# Antibody Fv variants against the mannitol-specific phosphotransferase enzyme IIA component

The starting design was an antibody Fv set against a largely helical surface of the mannitol-specific phosphotransferase enzyme IIA component from the Terrabacteria group. All structures and binding outcomes were computed, and none was tested experimentally.

Target sequence: MKKVLELENIKVNLNSVSKEEAIRFAGEHLLNLGYVQKEYIDSMLRRENNLTTYIGNHVAIPHGDTGSASLVKTTGIVFHHYKKGVDFGKEKAHFIIGIASKDNYHLEILANIAEIFSDADLVKSFLKKEVTVEKVFKLLQGE

Starting design: VH: QVQLQQSGDDLVKPGASVKLSCKASGYTFRLRSMDWIKQRPGQGLEWIGRIRSHSGNTYYNEIFKGKATLTVDISSSTAYIQLSSLSSEDSAVYFCARGHPFDLGLVYWGQGTSVTVSS VL: DIQMTQSPASLSASVGETVTITCRTSGDNEIRVAWYQQKQGKSPQLLVYNAFFLEDGVPSRFSGSGSVTQYTLKISSLQPEDFGNYYCQHYIGLIKTFGGGTKVEIK

Structure prediction before any mutation:
């Protein structure tokens, strides 16, 4: 059993890559930490192709498609910050939050993320300053 | 330091309503949910519901729908519970509590407010 | 829908003994159980979250375990300050449910 979020789940100041590479990197991070089976990564890419997981305010939330819950070993998230952003089409995502969730627990995770990142001024202020793993962790804890 | 300071105890008449408050400090109020819990004298804990401070969205234990109404005032960092149509079964201590956003567990609890419904 | 059955309702133990408290759920969820201690006239305190993890400041003589539908709180080498009431809580989706409680008394 692993915690949903720890310091090792966070990477900051990444150089930009393609959308597909960013999603794959989030999935590989989930895999390497033991949250998912390898096949979950492809399910995340399929989910993005069906309907983008970009939710506004420079945030994307890649996660698996319908039926991928069996590929999740335990619930967790990874958080990736891209310095110059990743092109998601109309806008760039600076925060890419890979989500692996079992059952209905994902509803709580999504609601918490949406509440944090619905504040455009908070996001802009956060991006103007030095981004560190510790600052991201505190933001996600609501500090 | 996270602190949850609840309003003072109340003595109320049957059939009335009461509104209890829970003032939060030490964290960004609008970024967290608040849970409410009932405990009757000599009895266990009973979850009433949760409110998300930013949106005002509420989730209730089914048995408290129609009894309890949860609200927030973001400007004062205060959560409220209103209890309606009070009866002797509503005599209890009411707690507010806040948890971790991604890991389950109510970490911070108010001191509780005792509501006594007179006979 | 989720029901929690906590046992025993009460137990008596001496200082230094090891006790266990069990919580059964009606769902088949991953580990989403918390354990609380409540002393008379006080607010509950979180001991264990996500079935296994101790909250900061909780002594290591407390431990949580379990899987699927059965979860256990173990208190090794009871201390005088451990007597009180204990509650499990199950969290699934948007709904929380507390167990009925266990009173741990000095023998």
């Amino acid at each position: 059993m692993k915690k949903v979020l720890e310091l090792e789940n966070i990477k900051v100041n990444l150089n930009s890559v393609s959308k597909e590479e960013a999603i794959r990197f989030a999935g590989e991070h989930l895999l390497n930490l033991g949250y998912v089976q390898k096949e979950y990564i492809d399910s995340m890419l399929r989910r993005e192709n069906n309907l983008t997981t970009y939710i506004g305010n420079h945030v994307a939330i890649p996660h698996g498609d319908t039926g991928s819950a069996s590929l999740v070993k335990t619930t967790g998230i990874v958080f990736h910050h891209y310095k110059k952003g990743v092109d998601f089409g109309k806008e760039k995502a600076h925060f890419i939050i890979g989500i692996a969730s079992k059952d209905n627990y994902h509803l709580e995770i999504l609601a918490n993320i949406a509440e944090i990142f619905s504040d455009a001024d908070l996001v802009k202020s956060f991006l103007k300053k030095e981004v560190t793993v510790e600052k991201v962790f505190k933001l996600l804890q609501g500090e | 330091q996270v602190q949850l300071q609840q309003s003072g105890d109340d003595l109320v008449k049957p059939g009335a309503s009461v509104k209890l408050s829970c003032k939060a400090s030490g964290y960004t109020f609008r970024l967290r949910s608040m849970d409410w819990i009932k405990q009757r004298p000599g009895q266990g804990l009973e979850w009433i519901g949760r409110i998300r401070s930013h949106s005002g969205n509420t989730y209730y234990n089914e048995i408290f729908k129609g009894k309890a109404t949860l609200t927030v005032d973001i400007s004062s960092s205060t959560a409220y519970i209103q209890l309606s149509s009070l009866s002797s079964e509503d005599s209890a201590v009411y707690f507010c509590a806040r948890g971790h956003p991604f890991d389950l567990g109510l970490v911070y609890w108010g001191q509780g407010t005792s509501v006594t419904v007179s006979s | 829908d989720i029901q929690m059955t906590q046992s025993p309702a009460s137990l008596s133990a001496s200082v230094g003994e090891t006790v266990t408290i069990t919580c059964r759920t009606s769902g088949d969820n991953e580990i989403r159980v918390a354990w609380y201690q409540q002393k008379q006239g006080k607010s509950p305190q979180l001991l264990v979250y996500n079935a296994f993890f101790l909250e900061d400041g909780v002594p290591s003589r407390f431990s949580g375990s379990g899987s699927v539908t059965q979860y256990t709180l173990k208190i090794s080498s009871l201390q005088p300050e451990d007597f009180g009431n204990y509650y499990c809580q199950h969290y699934i989706g948007l709904i929380k449910t507390f167990g009925g409680g266990t009173k741990v008394e000095i023998k």

Numbering is sequential along each chain. HC and LC mark the antibody's heavy and light chains, and unprefixed residues belong to the target.

At the center, HC F102 of CDR-H3 lay against hydrophobic V4, I77, I109, I113 and L140, while the HC P101 backbone hydrogen-bonded to N112. Salt bridges joined HC R30 to D119, HC R50 to E108, and HC R52 to E108 and E115. The light chain covered Y105 and the target's N-terminus.

## 1. HC R52Y, HC P101F and LC I92Y

Combining HC R52Y, HC P101F and LC I92Y gave a poorer predicted binder than the starting design, the initial reference. The changes removed an arginine that paired with two glutamates and a proline that rested on Q141; LC I92 had no stable contact. The candidate could not be placed reliably, leaving the cause unresolved.

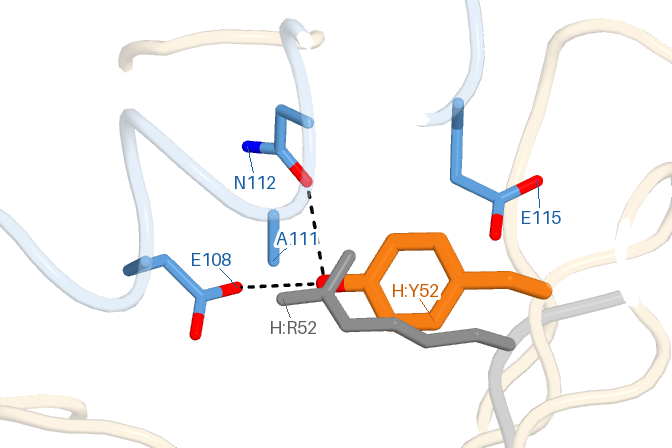
HC R52Y near E108, A111, N112 and E115, with the old side chain gray, the new one orange and target residues blue. Only one of the repeated predictions is pictured each time, with dashes for its possible hydrogen bonds; a bond that most other predictions lack is treated as absent in the text.

## 2. HC P101V, LC Y49F and LC G93Y

With HC P101V, LC Y49F and LC G93Y, the candidate was a poorer predicted binder. It gave up proline's backbone constraint, the hydroxyl that had bonded to K3, and a flexible glycine near N104. Any of these might have mattered, but the pose was too uncertain to show new contacts.

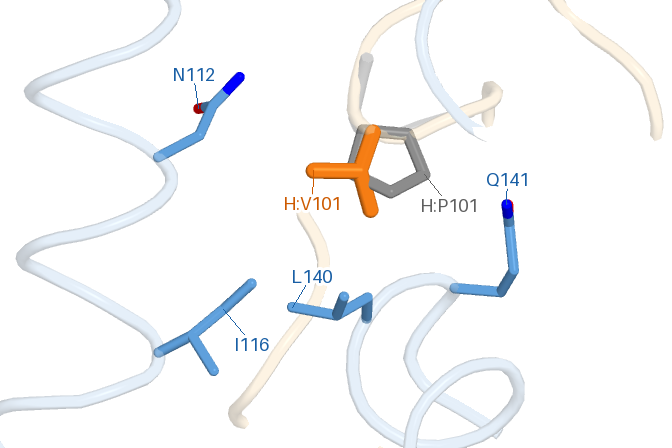
HC P101V beside N112, I116, L140 and Q141.

## 3. HC T28S, HC F102Y and LC G93A

HC T28S, HC F102Y and LC G93A produced a poorer predicted binder. HC T28 and LC G93 had only grazed the target, whereas HC F102 occupied the hydrophobic patch. A hydroxyl could be costly to bury there, although no dependable pose emerged to test that inference.

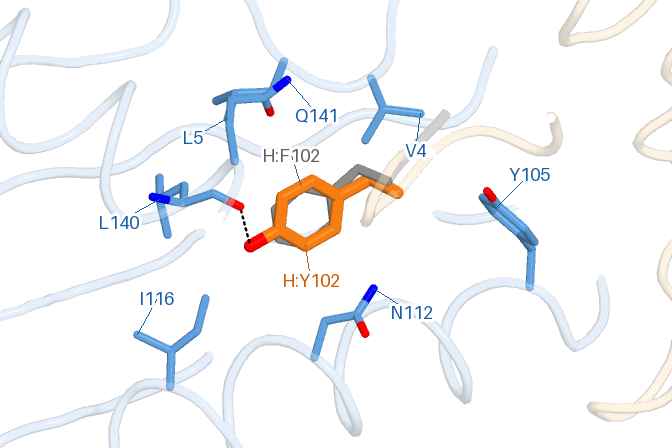
HC F102Y among V4, L5, Y105, N112, I116 and L140.

## 4. HC L31I, HC H54N and LC R32N

The candidate carrying HC L31I, HC H54N and LC R32N was a better predicted binder and became the reference. In CDR-H1, HC I31 kept I116 and exchanged G142 for L122, plausibly a better hydrophobic match. HC N54 preserved the hydrogen bond to S118, while LC N32 lost the arginine's contacts with T75 and Y105. Elsewhere, HC S53 gained a bond to E115, and HC H100 one to the Q141 backbone. No single change could be credited.

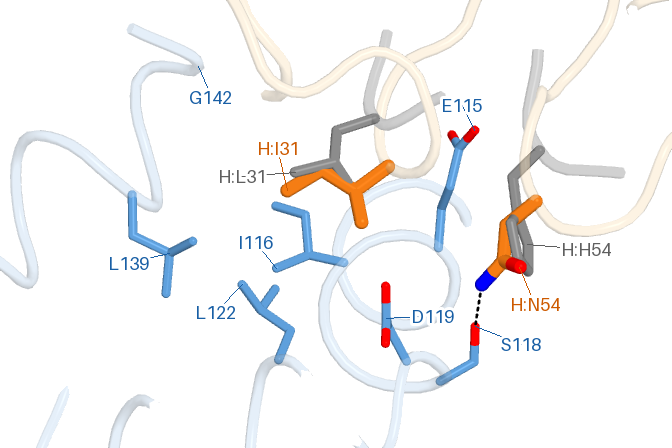
HC L31I and HC H54N near E115, I116, S118 and L122.

## 5. HC P101F

On its own, HC P101F made a poorer predicted binder. Phenylalanine kept proline's contacts and added I113 and I116, but HC I31 lost L122 and HC R32 lost its bond to the L139 backbone. The larger ring may have gained its packing by displacing neighboring loops.

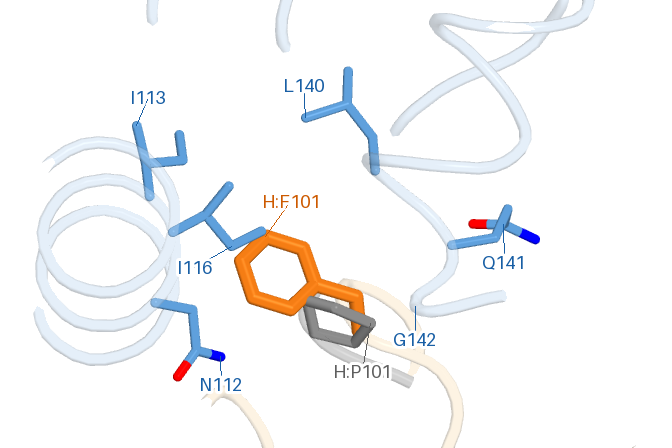
HC P101F with N112, I113, I116, L140 and Q141.

## 6. HC I31N, HC P101L and HC L104I

Together, HC I31N, HC P101L and HC L104I yielded a poorer predicted binder. Polar HC N31 no longer reached L122, HC L101 traded Q141 for I116, and HC I104 packed against Y105 in place of a backbone hydrogen bond. Bonds to E115, L139 and Q141 also disappeared, suggesting a looser overall fit.

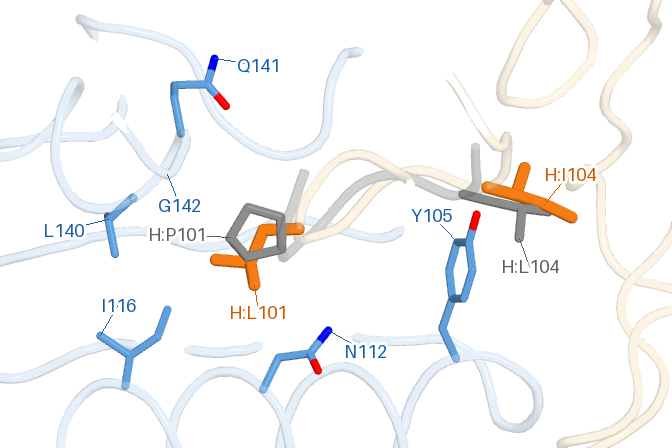
HC P101L and HC L104I near Y105, N112, I116 and L140.

## 7. HC F102M

The single change HC F102M resulted in a poorer predicted binder. Methionine still touched V4, I77, I109 and I113, but packing with N112 and L140 and the backbone bond to Y105 were lost. A slender, flexible chain probably filled this patch less fully than the ring.

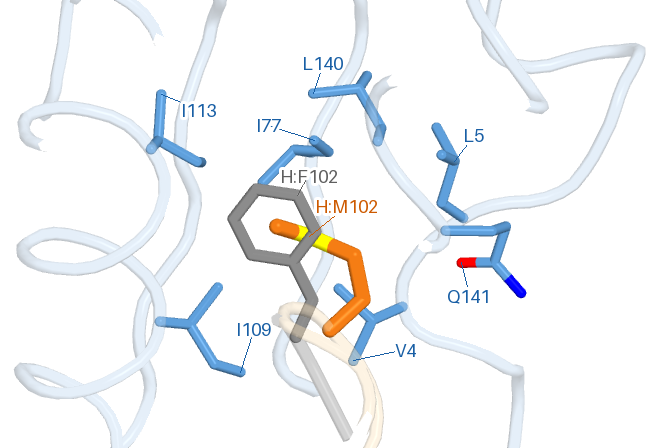
HC F102M among V4, I77, I109, I113 and L140.

## 8. HC R98N

HC R98N gave a better predicted binder and was carried forward. At the base of CDR-H3, arginine had bonded to the G142 backbone, whereas asparagine made no lasting contact. HC T28, HC I31 and HC S55 gained contacts with E143, G142 and E115, respectively, although the salt bridge from HC R52 to E115 was lost. The benefit appeared to be indirect.

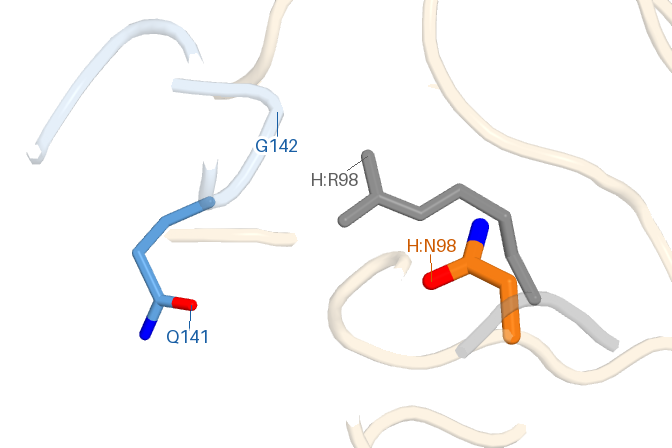
HC R98N beside Q141 and G142.

## 9. LC F52N

The LC F52N candidate was a poorer predicted binder. The CDR-L2 phenylalanine had rested against M1, which asparagine scarcely reached, and HC R32 also lost its hold on G142. A small amide was probably an inferior partner for the nonpolar methionine.

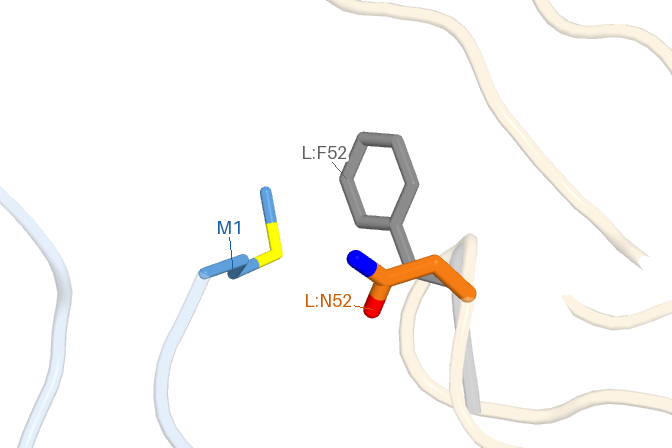
LC F52N next to M1.

## 10. HC S55A, HC L104I and LC E30R

HC S55A, HC L104I and LC E30R led to a far poorer predicted binder. Alanine lost serine's hydrogen bonds to E115, and LC R30 replaced a salt bridge to K102 with two positive charges close together. HC I104 maintained packing with Y105, so the polar losses seemed the likelier causes, though neither was isolated.

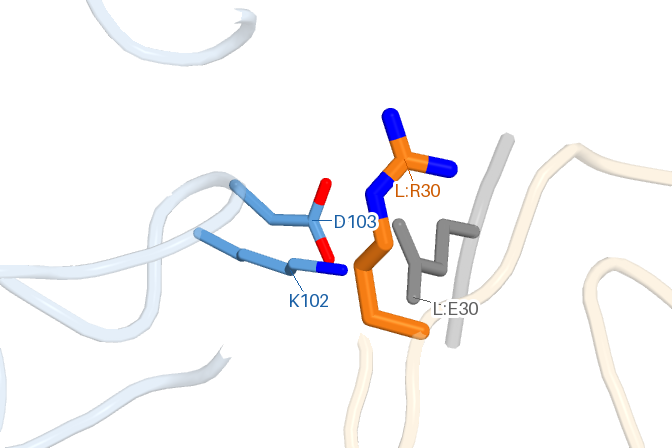
LC E30R near K102 and D103, with the old binder superimposed on the new pose.

## 11. HC S53T, HC F102L and LC N29T

With HC S53T, HC F102L and LC N29T, the Fv was a much poorer predicted binder. The threonines replaced residues with only marginal contacts. HC L102 touched L5 and I113 but relinquished I77, I109, N112, I116 and L140. An underfilled hydrophobic patch was a plausible cause, alongside the loss of CDR-H2 hydrogen bonds to E115.

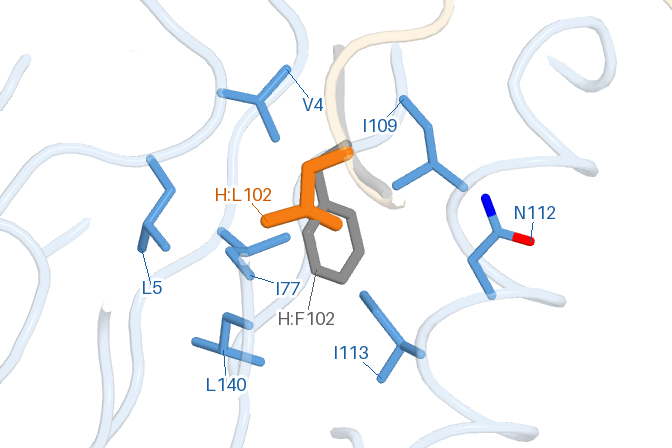
HC F102L among L5, I77, I109, I113 and L140.

## 12. HC P101F

Applied to the reference from candidate 8, HC P101F produced a far poorer predicted binder. Proline had fitted against N112, L140, Q141 and G142. No reliable pose was obtained with phenylalanine, so its contacts could not explain the size of the decline.

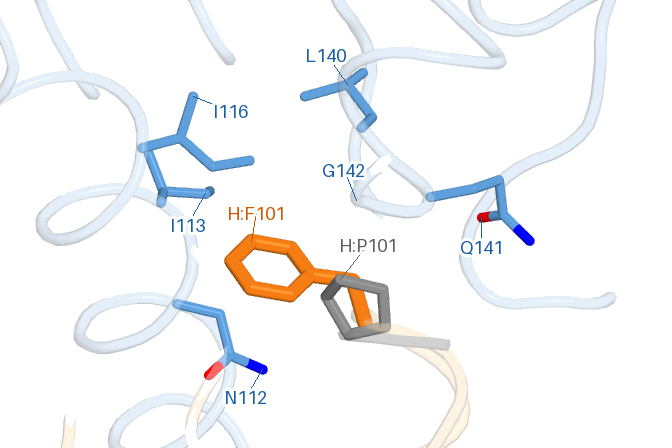
HC P101F near N112, I116, L140, Q141 and G142.

## 13. HC P101T, HC F102L and HC L104Y

The CDR-H3 changes HC P101T, HC F102L and HC L104Y made a much poorer predicted binder. Threonine added hydrogen bonds to the L140 and Q141 backbones, and tyrosine stayed against Y105. Leucine, however, packed only with L5 and L140. The new bonds apparently did not offset the reduced hydrophobic packing and the contacts lost elsewhere.

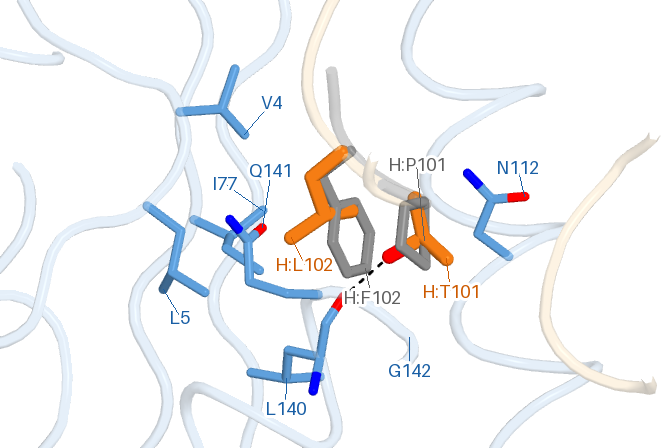
HC F102L and HC P101T with L5, I77, N112, L140 and Q141.

## 14. HC R52Y, HC N98R and LC I92Y

Combining HC R52Y, HC N98R and LC I92Y gave a far better predicted binder, which became the reference. HC Y52 kept the packing against A111 and E115 without arginine's bonds to E108 and N112. HC R98, reversing candidate 8, only brushed G142 and E143, and LC Y92 had no stable contact.

Elsewhere, HC V2 and HC Y27 settled against E143, and HC R32 bonded to the K138 backbone. A closer fit at the target's C-terminus may have helped, but the changed residues' own contacts did not explain the gain. Both tyrosines had appeared in candidate 1, which pointed to HC P101F as the liability there, although the backgrounds differed.

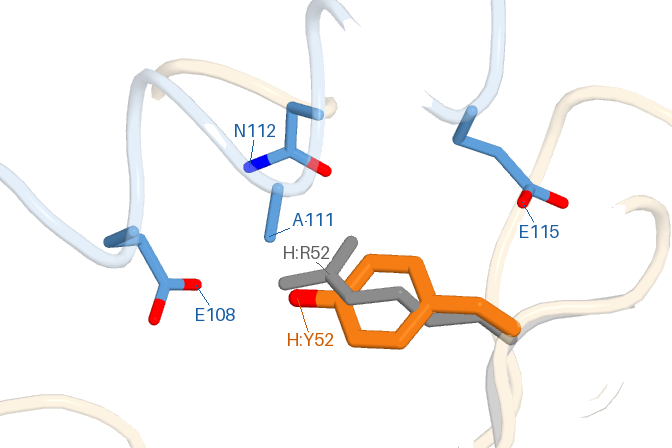
HC R52Y beside E108, A111, N112 and E115.

## 15. HC R32N, HC H100N and HC P101F

HC R32N, HC H100N and HC P101F yielded a far poorer predicted binder. HC R32 had bonded to the backbones of K138, L139 and G142, of which asparagine retained only G142. HC N100 lost the bond to Q141, and HC F101 shifted from Q141 toward I116 and G142. The grip on the C-terminal segment appeared to have loosened.

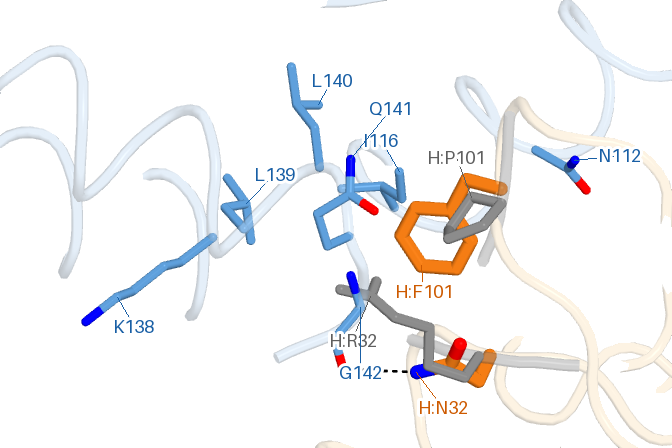
HC P101F and HC R32N near N112, I116 and K138 through G142.

## 16. HC P101F

Introduced alone into the reference from candidate 14, HC P101F gave a much poorer predicted binder. The ring reached I113 and I116 but left Q141. HC V2 and HC Y27 lost E143, and HC R32 lost K138. As in candidate 5, extra bulk seemed to disturb the surrounding contacts.

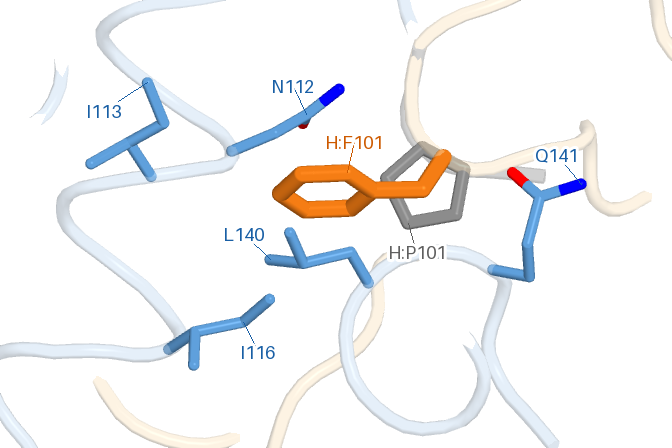
HC P101F among N112, I113, I116, L140 and Q141.

## 17. HC R32N

With HC R32N alone, the candidate was a far poorer predicted binder. Short, neutral asparagine presumably could not span the backbone carbonyls of K138, L139 and G142 as arginine had, although the pose was too uncertain to confirm this.

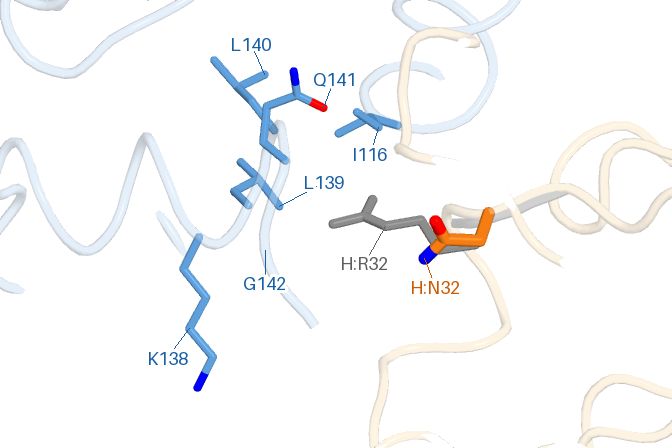
HC R32N near K138 through G142, with the variant superimposed on the reference pose.

## The final design and what the predictions favor

Candidate 14 was the best overall, a far better predicted binder than the start, with a confidently modeled interface. It carried HC L31I, HC R52Y, HC H54N, LC R32N and LC I92Y.

Final design: VH: QVQLQQSGDDLVKPGASVKLSCKASGYTFRIRSMDWIKQRPGQGLEWIGRIYSNSGNTYYNEIFKGKATLTVDISSSTAYIQLSSLSSEDSAVYFCARGHPFDLGLVYWGQGTSVTVSS VL: DIQMTQSPASLSASVGETVTITCRTSGDNEINVAWYQQKQGKSPQLLVYNAFFLEDGVPSRFSGSGSVTQYTLKISSLQPEDFGNYYCQHYYGLIKTFGGGTKVEIK

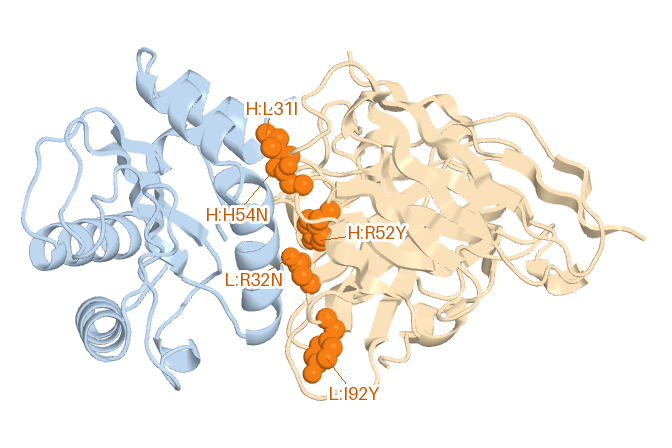
The final complex, with the target pale blue, the binder pale orange and side chains that differ from the start as orange spheres.

The clearest preferences came from single changes. The predictions favor phenylalanine at HC 102 for the hydrophobic patch, compact proline at HC 101, a long arginine at HC 32 for the target's C-terminal backbone, and a nonpolar ring at LC 52 against M1.

Less certainly, because the changes came in groups, they favor isoleucine at HC 31 near I116 and L122, tyrosine at HC 52 with small polar residues at HC 54 and HC 55 around E115, and an acid at LC 30 opposite K102.

They disfavor added bulk at HC 101, smaller or more polar side chains at HC 102, a short amide at HC 32 or LC 52, and probably a positive charge facing K102.